Trp24 is the residue to know on this target: a broad, greasy aromatic on a helix, next to a strand (Leu15 to Val19) whose backbone is open to pairing. The target is thiamin-phosphate pyrophosphorylase from Gammaproteobacteria, an enzyme of vitamin B1 synthesis, and the sequence used here may be only one domain of it.

Target sequence: MYQPDFPSVPFRLGLYPVVDSVTWIERLLAAGVRTLQLRIKDKRDSEVEEHVVAAIALGRKYHARLFINDYWRLAIKHQAYGVHLGQEDLETTDLSAIRNAGLRLGVSTHDDMEN

The binder is a 65-residue minibinder. Its first strand pairs with the target strand, while its first helix lays Pro24, Ile27 and Leu28 against Trp24. Binder Asp10 forms a salt bridge with target Arg12, and binder Arg35 reaches the backbone of target Ala31 and Gly32.

Starting binder sequence: EEEEEEENVDIVVVVELSSDDPDPEEILKLIIRLRKIIRSLPGGRPGYFRVTSPEELKELLLKLA

Backbone model:
């Protein structure tokens, strides 16, 4: 049973860069971008934690809406603005923990609505 | 479930960038230009674009300009 808490179309996102490095995060923030995502693929939490921490700190410095992709435990631990997940990940993620921590949740899918 | 849009909903352009891109300063200039264009578009027209390469970014800029 799905209860929509947010509209299915992202509101006021506009330009939404998705980058795989803290260097890109800082570059975009310095240029005035304020909505963006850090997406590092195929790494363990321990391998990305320092990068996640650095990105979150930069996001706070610039008052940006910075989403952390996939690494929801790190996003909670380090109090990110929000978490981004693929739709297929929703069933295996503790969504209540994310909500209780006060994080925003962004969801993307290849294109499919759940059946 | 109907699709609800708030008044003046802007389009969404997702731009995927990699640390392996060879000219990040050029790419940044294109992104800044794209942001200005997106902010100048009329509100209330939903749209979604996904850009995964610098070539696609240039093509989108030409299309929207």
């Amino acid at each position: 049973m799905y209860q929509p808490d947010f509209p299915s179309v992202p509101f006021r996102l506009g330009l939404y860069p998705v980058v795989d490095s803290v260097t890109w995060i800082e570059r975009l923030l310095a240029a005035g971008v304020r909505t963006l995502q850090l997406r590092i693929k195929d790494k363990r939490d321990s391998e990305v934690e320092e990068h996640v921490v650095a990105a979150i700190a930069l996001g706070r410095k610039y008052h940006a809406r910075l989403f952390i992709n996939d690494y929801w435990r790190l996003a909670i631990k380090h109090q990110a603005y929000g978490v981004h997940l693929g739709q297929e990940d929703l069933e295996t993620t503790d969504l209540s923990a994310i909500r209780n921590a006060g994080l925003r949740l962004g969801v993307s899918t290849h294109d499919d609505m759940e059946n | 479930e109907e699709e609800e849009e708030e008044e003046n909903v802007d389009i969404v352009v997702v731009v995927e960038l990699s640390s392996d891109d060879p000219d990040p300063e050029e790419i940044l200039k294109l992104i800044i230009r794209l942001r200005k264009i997106i902010r100048s578009l009329p509100g209330g027209r939903p749209g979604y674009f996904r850009v995964t390469s610098p070539e696609e970014l240039k093509e989108l800029l030409l299309k929207l300009a």

All structures and binding effects here are computed, not measured, and need experiments to confirm them. Each step changes the template, meaning the best design so far, and a changed design becomes the new template only if it is predicted to bind better.

Step 1 takes Val9→Ser and Val12→Thr. Basically, the pair pushes predicted binding upward, by a plain margin, and becomes the template. Val12, on the first strand, only grazes target Leu13 and Gly14. Thr12 packs against Leu13 and its side chain hydrogen-bonds to that residue's backbone, which probably helps. Ser9, in the loop before the strand, adds only light touches to Arg12 and Gly14.

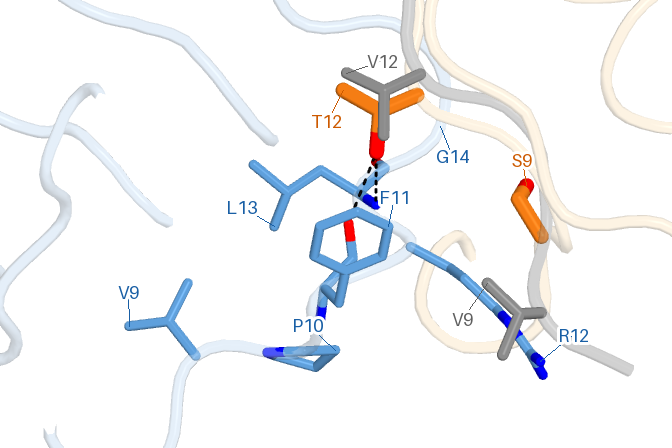
Val12→Thr and Val9→Ser near target Arg12, Leu13 and Gly14, with old side chains in gray, new ones in orange and the target's residues in blue. Here and below, any dashes link polar atoms that lie close in one sampled model; the description keeps to bonds found in a majority of the models.

Step 2 combines Thr12→Tyr, Leu17→Trp and Arg50→Val. Grafting them onto the template greatly loosens the predicted grip on the target. In the template, Leu17 ends the strand packed on target Val19 and Trp24, and Arg50 sits near the like-charged target Arg39. The model cannot place the changed binder reliably, so there are no new contacts to read. The much larger aromatics at 12 and 17 may be too bulky, but the three changes can't be separated. The template stays.

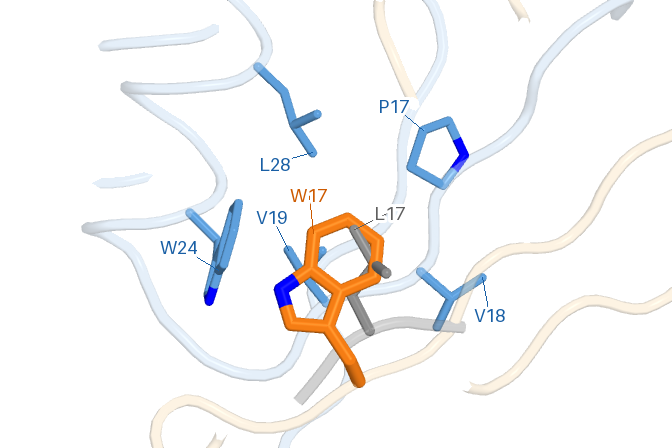
Leu17→Trp beside target Val18, Val19 and Trp24.

Step 3 tries Glu6→Tyr with Leu17→Asn. Were the binder to take on both, the predicted result would be a large loss of binding. Asn17 keeps the backbone pairing with target Val18 but no longer packs on Val19 and Trp24, and a polar side chain is likely a poor partner for that greasy pair. Tyr6 finds no lasting contact, and the whole pose moves, so the blame may be shared. The template is kept.

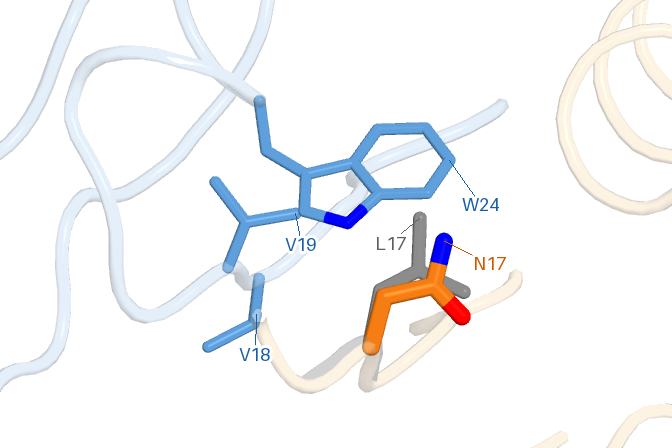
Leu17→Asn beside target Val18, Val19 and Trp24.

Step 4 is Glu16→Thr plus Arg50→Met. So here's the deal with this variant: it is predicted to bind the target about the same. Thr16 gives up a salt bridge with target Arg39 for a faint touch on Val18. Met50 removes a positive charge that sat near Arg39, which may offset the lost bridge. The template doesn't change.

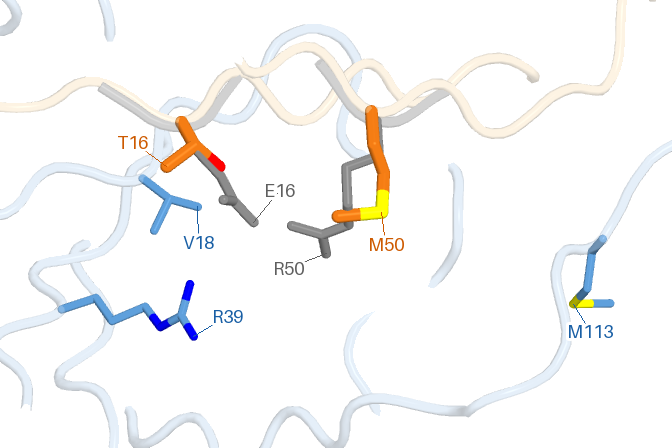
Glu16→Thr and Arg50→Met near target Val18, Arg39 and Met113.

Step 5 brings in Ser9→Trp, Leu17→Asn and Arg35→Val. Model output for the trio: strongly impaired binding to the target. Arg35, on the first helix, packs on target Leu15 and Gly32 and hydrogen-bonds to the Gly32 backbone. Val has no polar group on its side chain to replace that bond, a likely cost. Still, the changed complex has no trustworthy placement, and Asn17 is in the mix again. The template carries on as before.

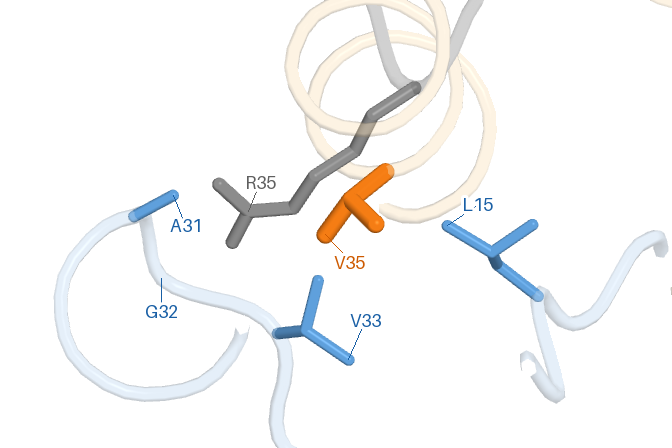
Arg35→Val near target Leu15, Ala31, Gly32 and Val33.

Step 6 pairs Ile27→Phe with Arg50→Met. The predicted affinity conferred by the two equals that of the template. Ile27 packs on target Trp24 from the helix, whereas Phe27 only brushes it. Meanwhile the neighboring binder residue Ile31 settles onto target Leu15, which perhaps makes up the difference. Met50 makes no lasting contact. The template remains in place.

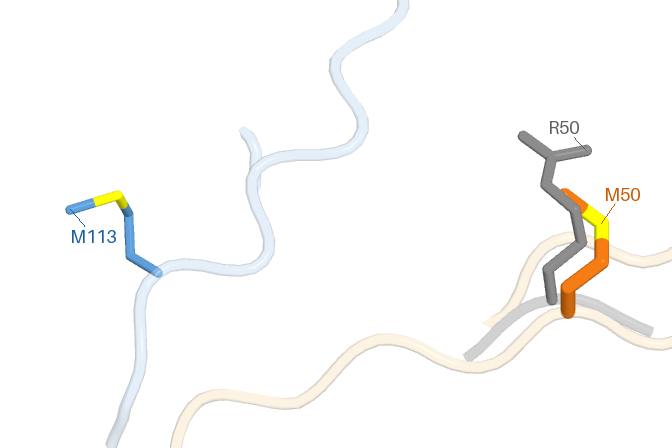
Arg50→Met near target Met113.

Step 7 makes three changes: Val13→Glu, Ile32→Val and Arg35→Lys. Basically, they push predicted binding sharply downward. Val13 pairs through its backbone with target Gly14 and Tyr16, Ile32 packs on Ala31, and Arg35 holds Gly32. None of these contacts can be followed into the variant, whose pose is unreliable. Swapping a non-polar side chain for a charged one at 13 is a plausible problem, though not an isolated one. The template is retained.

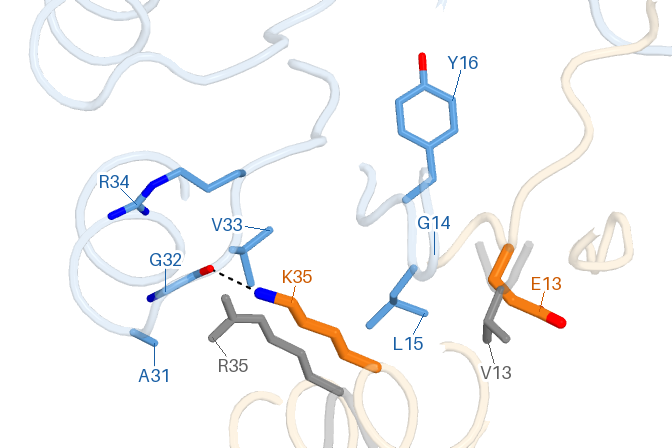
Arg35→Lys and Val13→Glu near target Gly14, Leu15, Tyr16 and Gly32.

Step 8 is Glu7→Lys and Val13→Glu. Grafting the pair onto the template again loosens the predicted grip by a large amount. Glu7, in the leading loop, lightly touches target Arg12. Lys7 would put like charges near each other, which probably doesn't help. Glu13 returns here with a different partner, and once more the model settles on no dependable pose. The template is untouched.

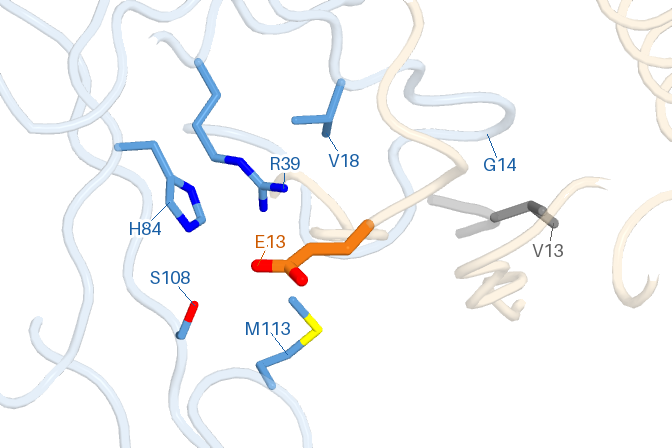
Val13→Glu, laid onto the earlier design's pose, near target Gly14, Val18 and Arg39.

Step 9 sets Glu6→Asp, Leu17→Met and Ile27→Leu. Were the binder to take on all three, the predicted result would be no real change in binding. Met17 keeps the backbone pairing with target Val18 and the packing on Val19 and Trp24, and adds Leu28. Leu27 still packs on Trp24. Swapping one flexible, greasy side chain for another likely preserves the fit, even though binder Ser18 loses its hydrogen bond to target Asp20. The template holds.

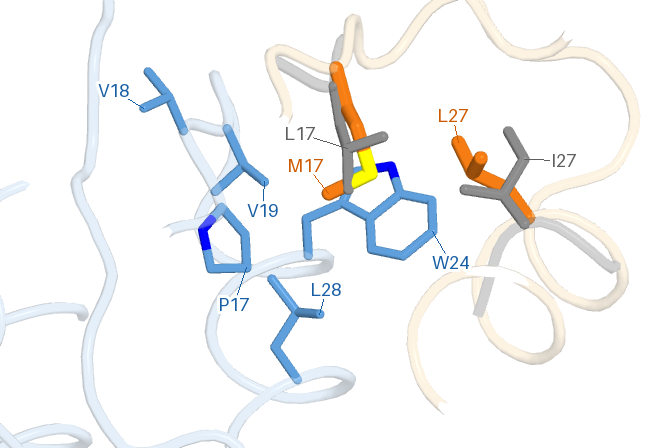
Leu17→Met and Ile27→Leu around target Val19, Trp24 and Leu28.

Step 10 puts Ile32→Leu together with Leu34→Arg. So here's the deal with this variant: it is predicted to bind the target far worse. On the helix, Ile32 packs on target Ala31 and Leu34 on target Leu15. Arg34 puts a charge where a greasy contact was, a likely penalty. With no believable pose for the variant, the share owed to Leu32 is unknown. The template stands.

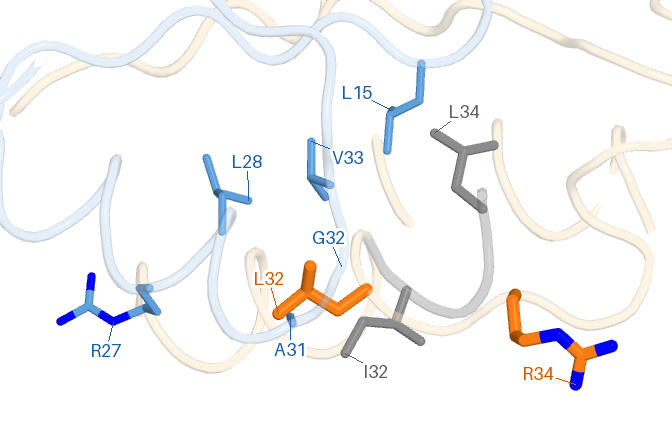
Leu34→Arg and Ile32→Leu, laid onto the earlier design's pose, near target Leu15, Ala31 and Gly32.

Step 11 tests Val13→His with Arg50→Lys. Model output for the two: much weaker binding to the target. His13 keeps both backbone pairings, with target Gly14 and Tyr16, and even packs on Leu15. Lys50 keeps its positive charge near target Arg39. The pose shifts, and binder Leu28 loses its packing on target Ala31. The larger, more polar side chain at 13 may be what disturbs the fit, but the contacts alone don't settle it. The template is unchanged.

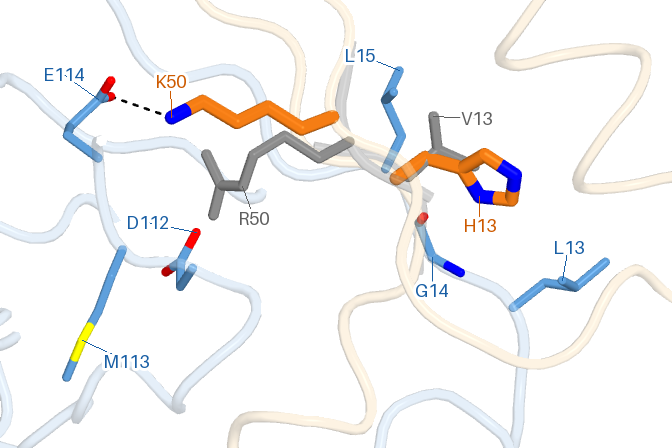
Val13→His and Arg50→Lys near target Leu13, Gly14, Leu15 and Met113.

Step 12 joins Asp10→Gly, Leu17→Tyr and Ser18→His. The predicted affinity conferred by the set trails that of the template by a wide margin. Gly10 has no side chain to keep the salt bridge with target Arg12, a probable loss. Tyr17 still packs on Trp24 but not on Val19, and His18 gives up hydrogen bonds to Asp20 and Trp24 for a light touch on Asp20. Any of the three could matter. The template goes forward as it was.

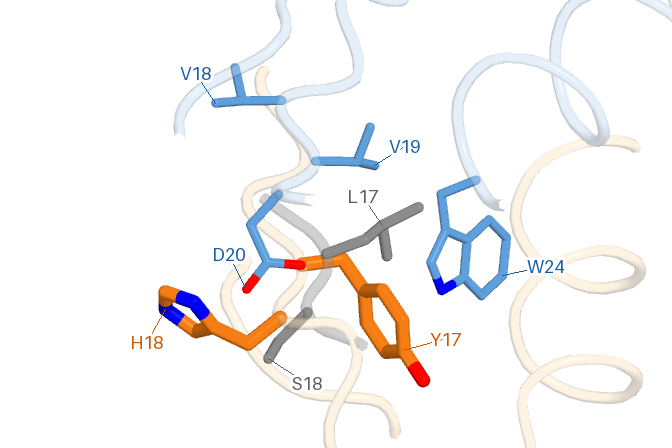
Leu17→Tyr and Ser18→His near target Val19, Asp20 and Trp24.

Step 13 has Glu7→Leu and Glu16→His. Basically, the pair pushes predicted binding upward, a plain gain, and it becomes the new template. His16 trades the salt bridge with target Arg39 for packing on Val18, a contact that may be worth more here. Leu7 shows no lasting contact at this point, and binder Ile31 loses its packing on target Leu28.

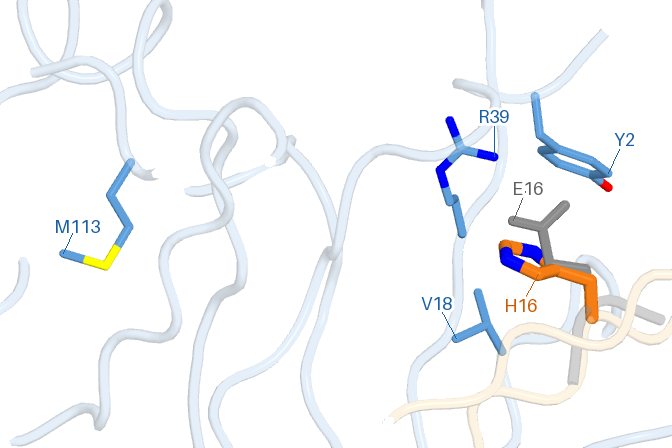
Glu16→His near target Val18, Arg39 and Met113.

Step 14 takes Glu1→Asn, Val13→Ala and Ile31→Val. Grafting them onto the template plainly improves the predicted grip on the target, and the template moves on with all three. Ala13 keeps both backbone pairings, with Gly14 and Tyr16, in a smaller side chain. Val31 now packs on target Leu15, and so does binder Val15, while Ile38 lets go of it. The extra packing on Leu15 may help. Residue 1 touches nothing before or after.

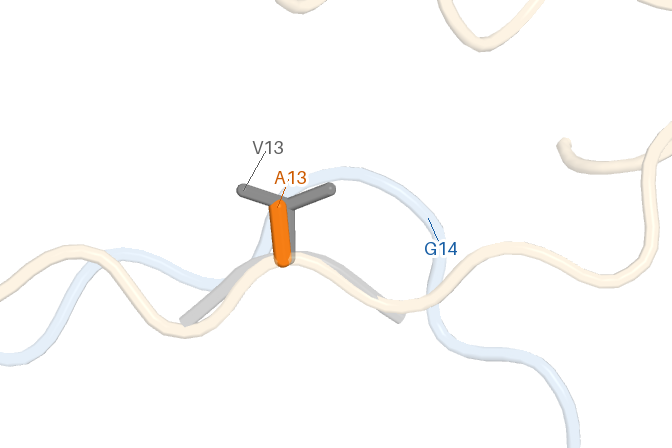
Val13→Ala beside target Gly14.

Step 15 is Leu28→Phe with Gly47→Glu. Were the binder to take on both, the predicted result would be no real change in binding. Phe28 keeps the helix's contacts with target Trp24, Arg27 and Ala31 and adds target Leu28, but binder Pro24 loses its packing on Trp24 and Arg27. Gains and losses probably cancel. Residue 47 lies away from the interface. The template stays put.

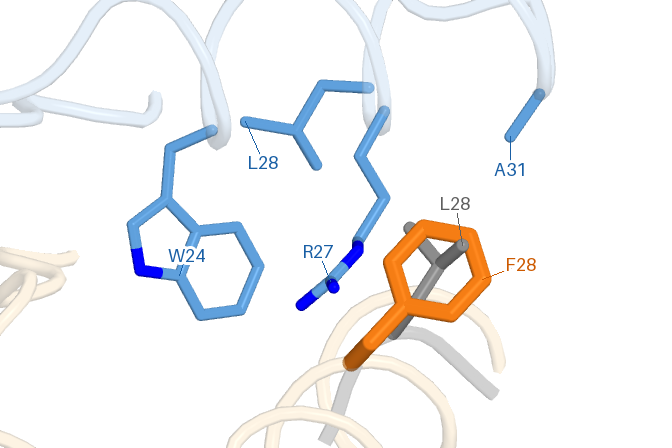
Leu28→Phe near target Trp24, Arg27, Leu28 and Ala31, from the variant that also carries Gly47→Glu.

Step 16 repeats Leu28→Phe, now with Glu56→Gln. So here's the deal with this variant: it too is predicted to bind the target about the same. The contact changes match those of the previous step, with target Leu28 gained and the packing by Pro24 lost. Residue 56 has no lasting target contact in either form. The template is not replaced.

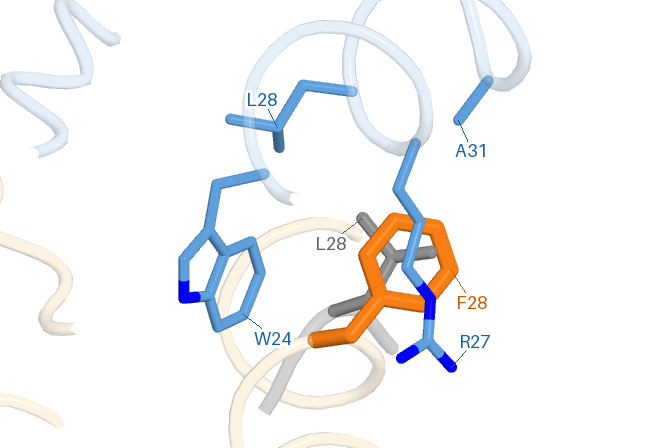
Leu28→Phe near target Trp24, Arg27, Leu28 and Ala31, from the variant that also carries Glu56→Gln.

The best design overall is therefore the template from step 14, predicted to bind far better than the starting binder. It carries Glu1→Asn, Glu7→Leu, Val9→Ser, Val12→Thr, Val13→Ala, Glu16→His and Ile31→Val. In its final model, Leu7 also packs on target Arg12.

Final binder sequence: NEEEEELNSDITAVVHLSSDDPDPEEILKLVIRLRKIIRSLPGGRPGYFRVTSPEELKELLLKLA

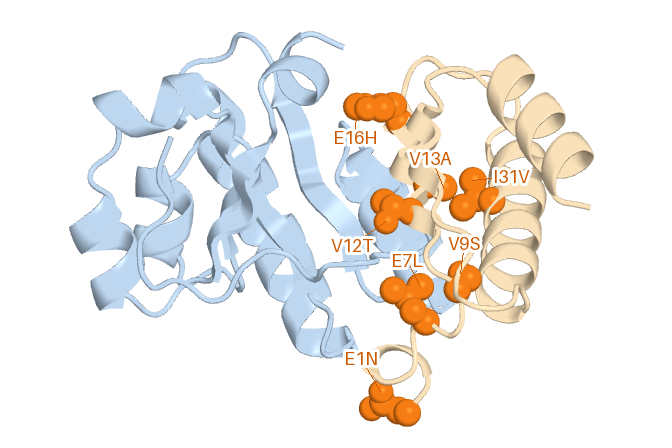
The whole final complex, with the target in pale blue, the binder in pale orange and the side chains that differ from the start as orange spheres.

What the predictions favor is a binder strand that pairs with the target's Gly14 to Val18 backbone, beside a helix that covers Trp24, Ala31 and Leu15. Position 17 wants a flexible, greasy side chain: Leu serves, Met is tolerated, and every set containing Asn, Trp or Tyr does far worse. Position 13 seems to want something small and non-polar, since Ala arrives with a gain while the sets with Glu or His fail. Thr suits position 12, and His at 16 looks better than a salt bridge to Arg39. On the helix, 27 and 28 accept more than one greasy residue, while 31, 32 and 34 are best kept greasy. Arg35 is worth keeping, as are Asp10 facing Arg12 and Ser18 near Asp20, though the changes there were only tried in company. What to avoid is a charge in the greasy contacts, extra positive charge near Arg12, and bulk on the pairing strand.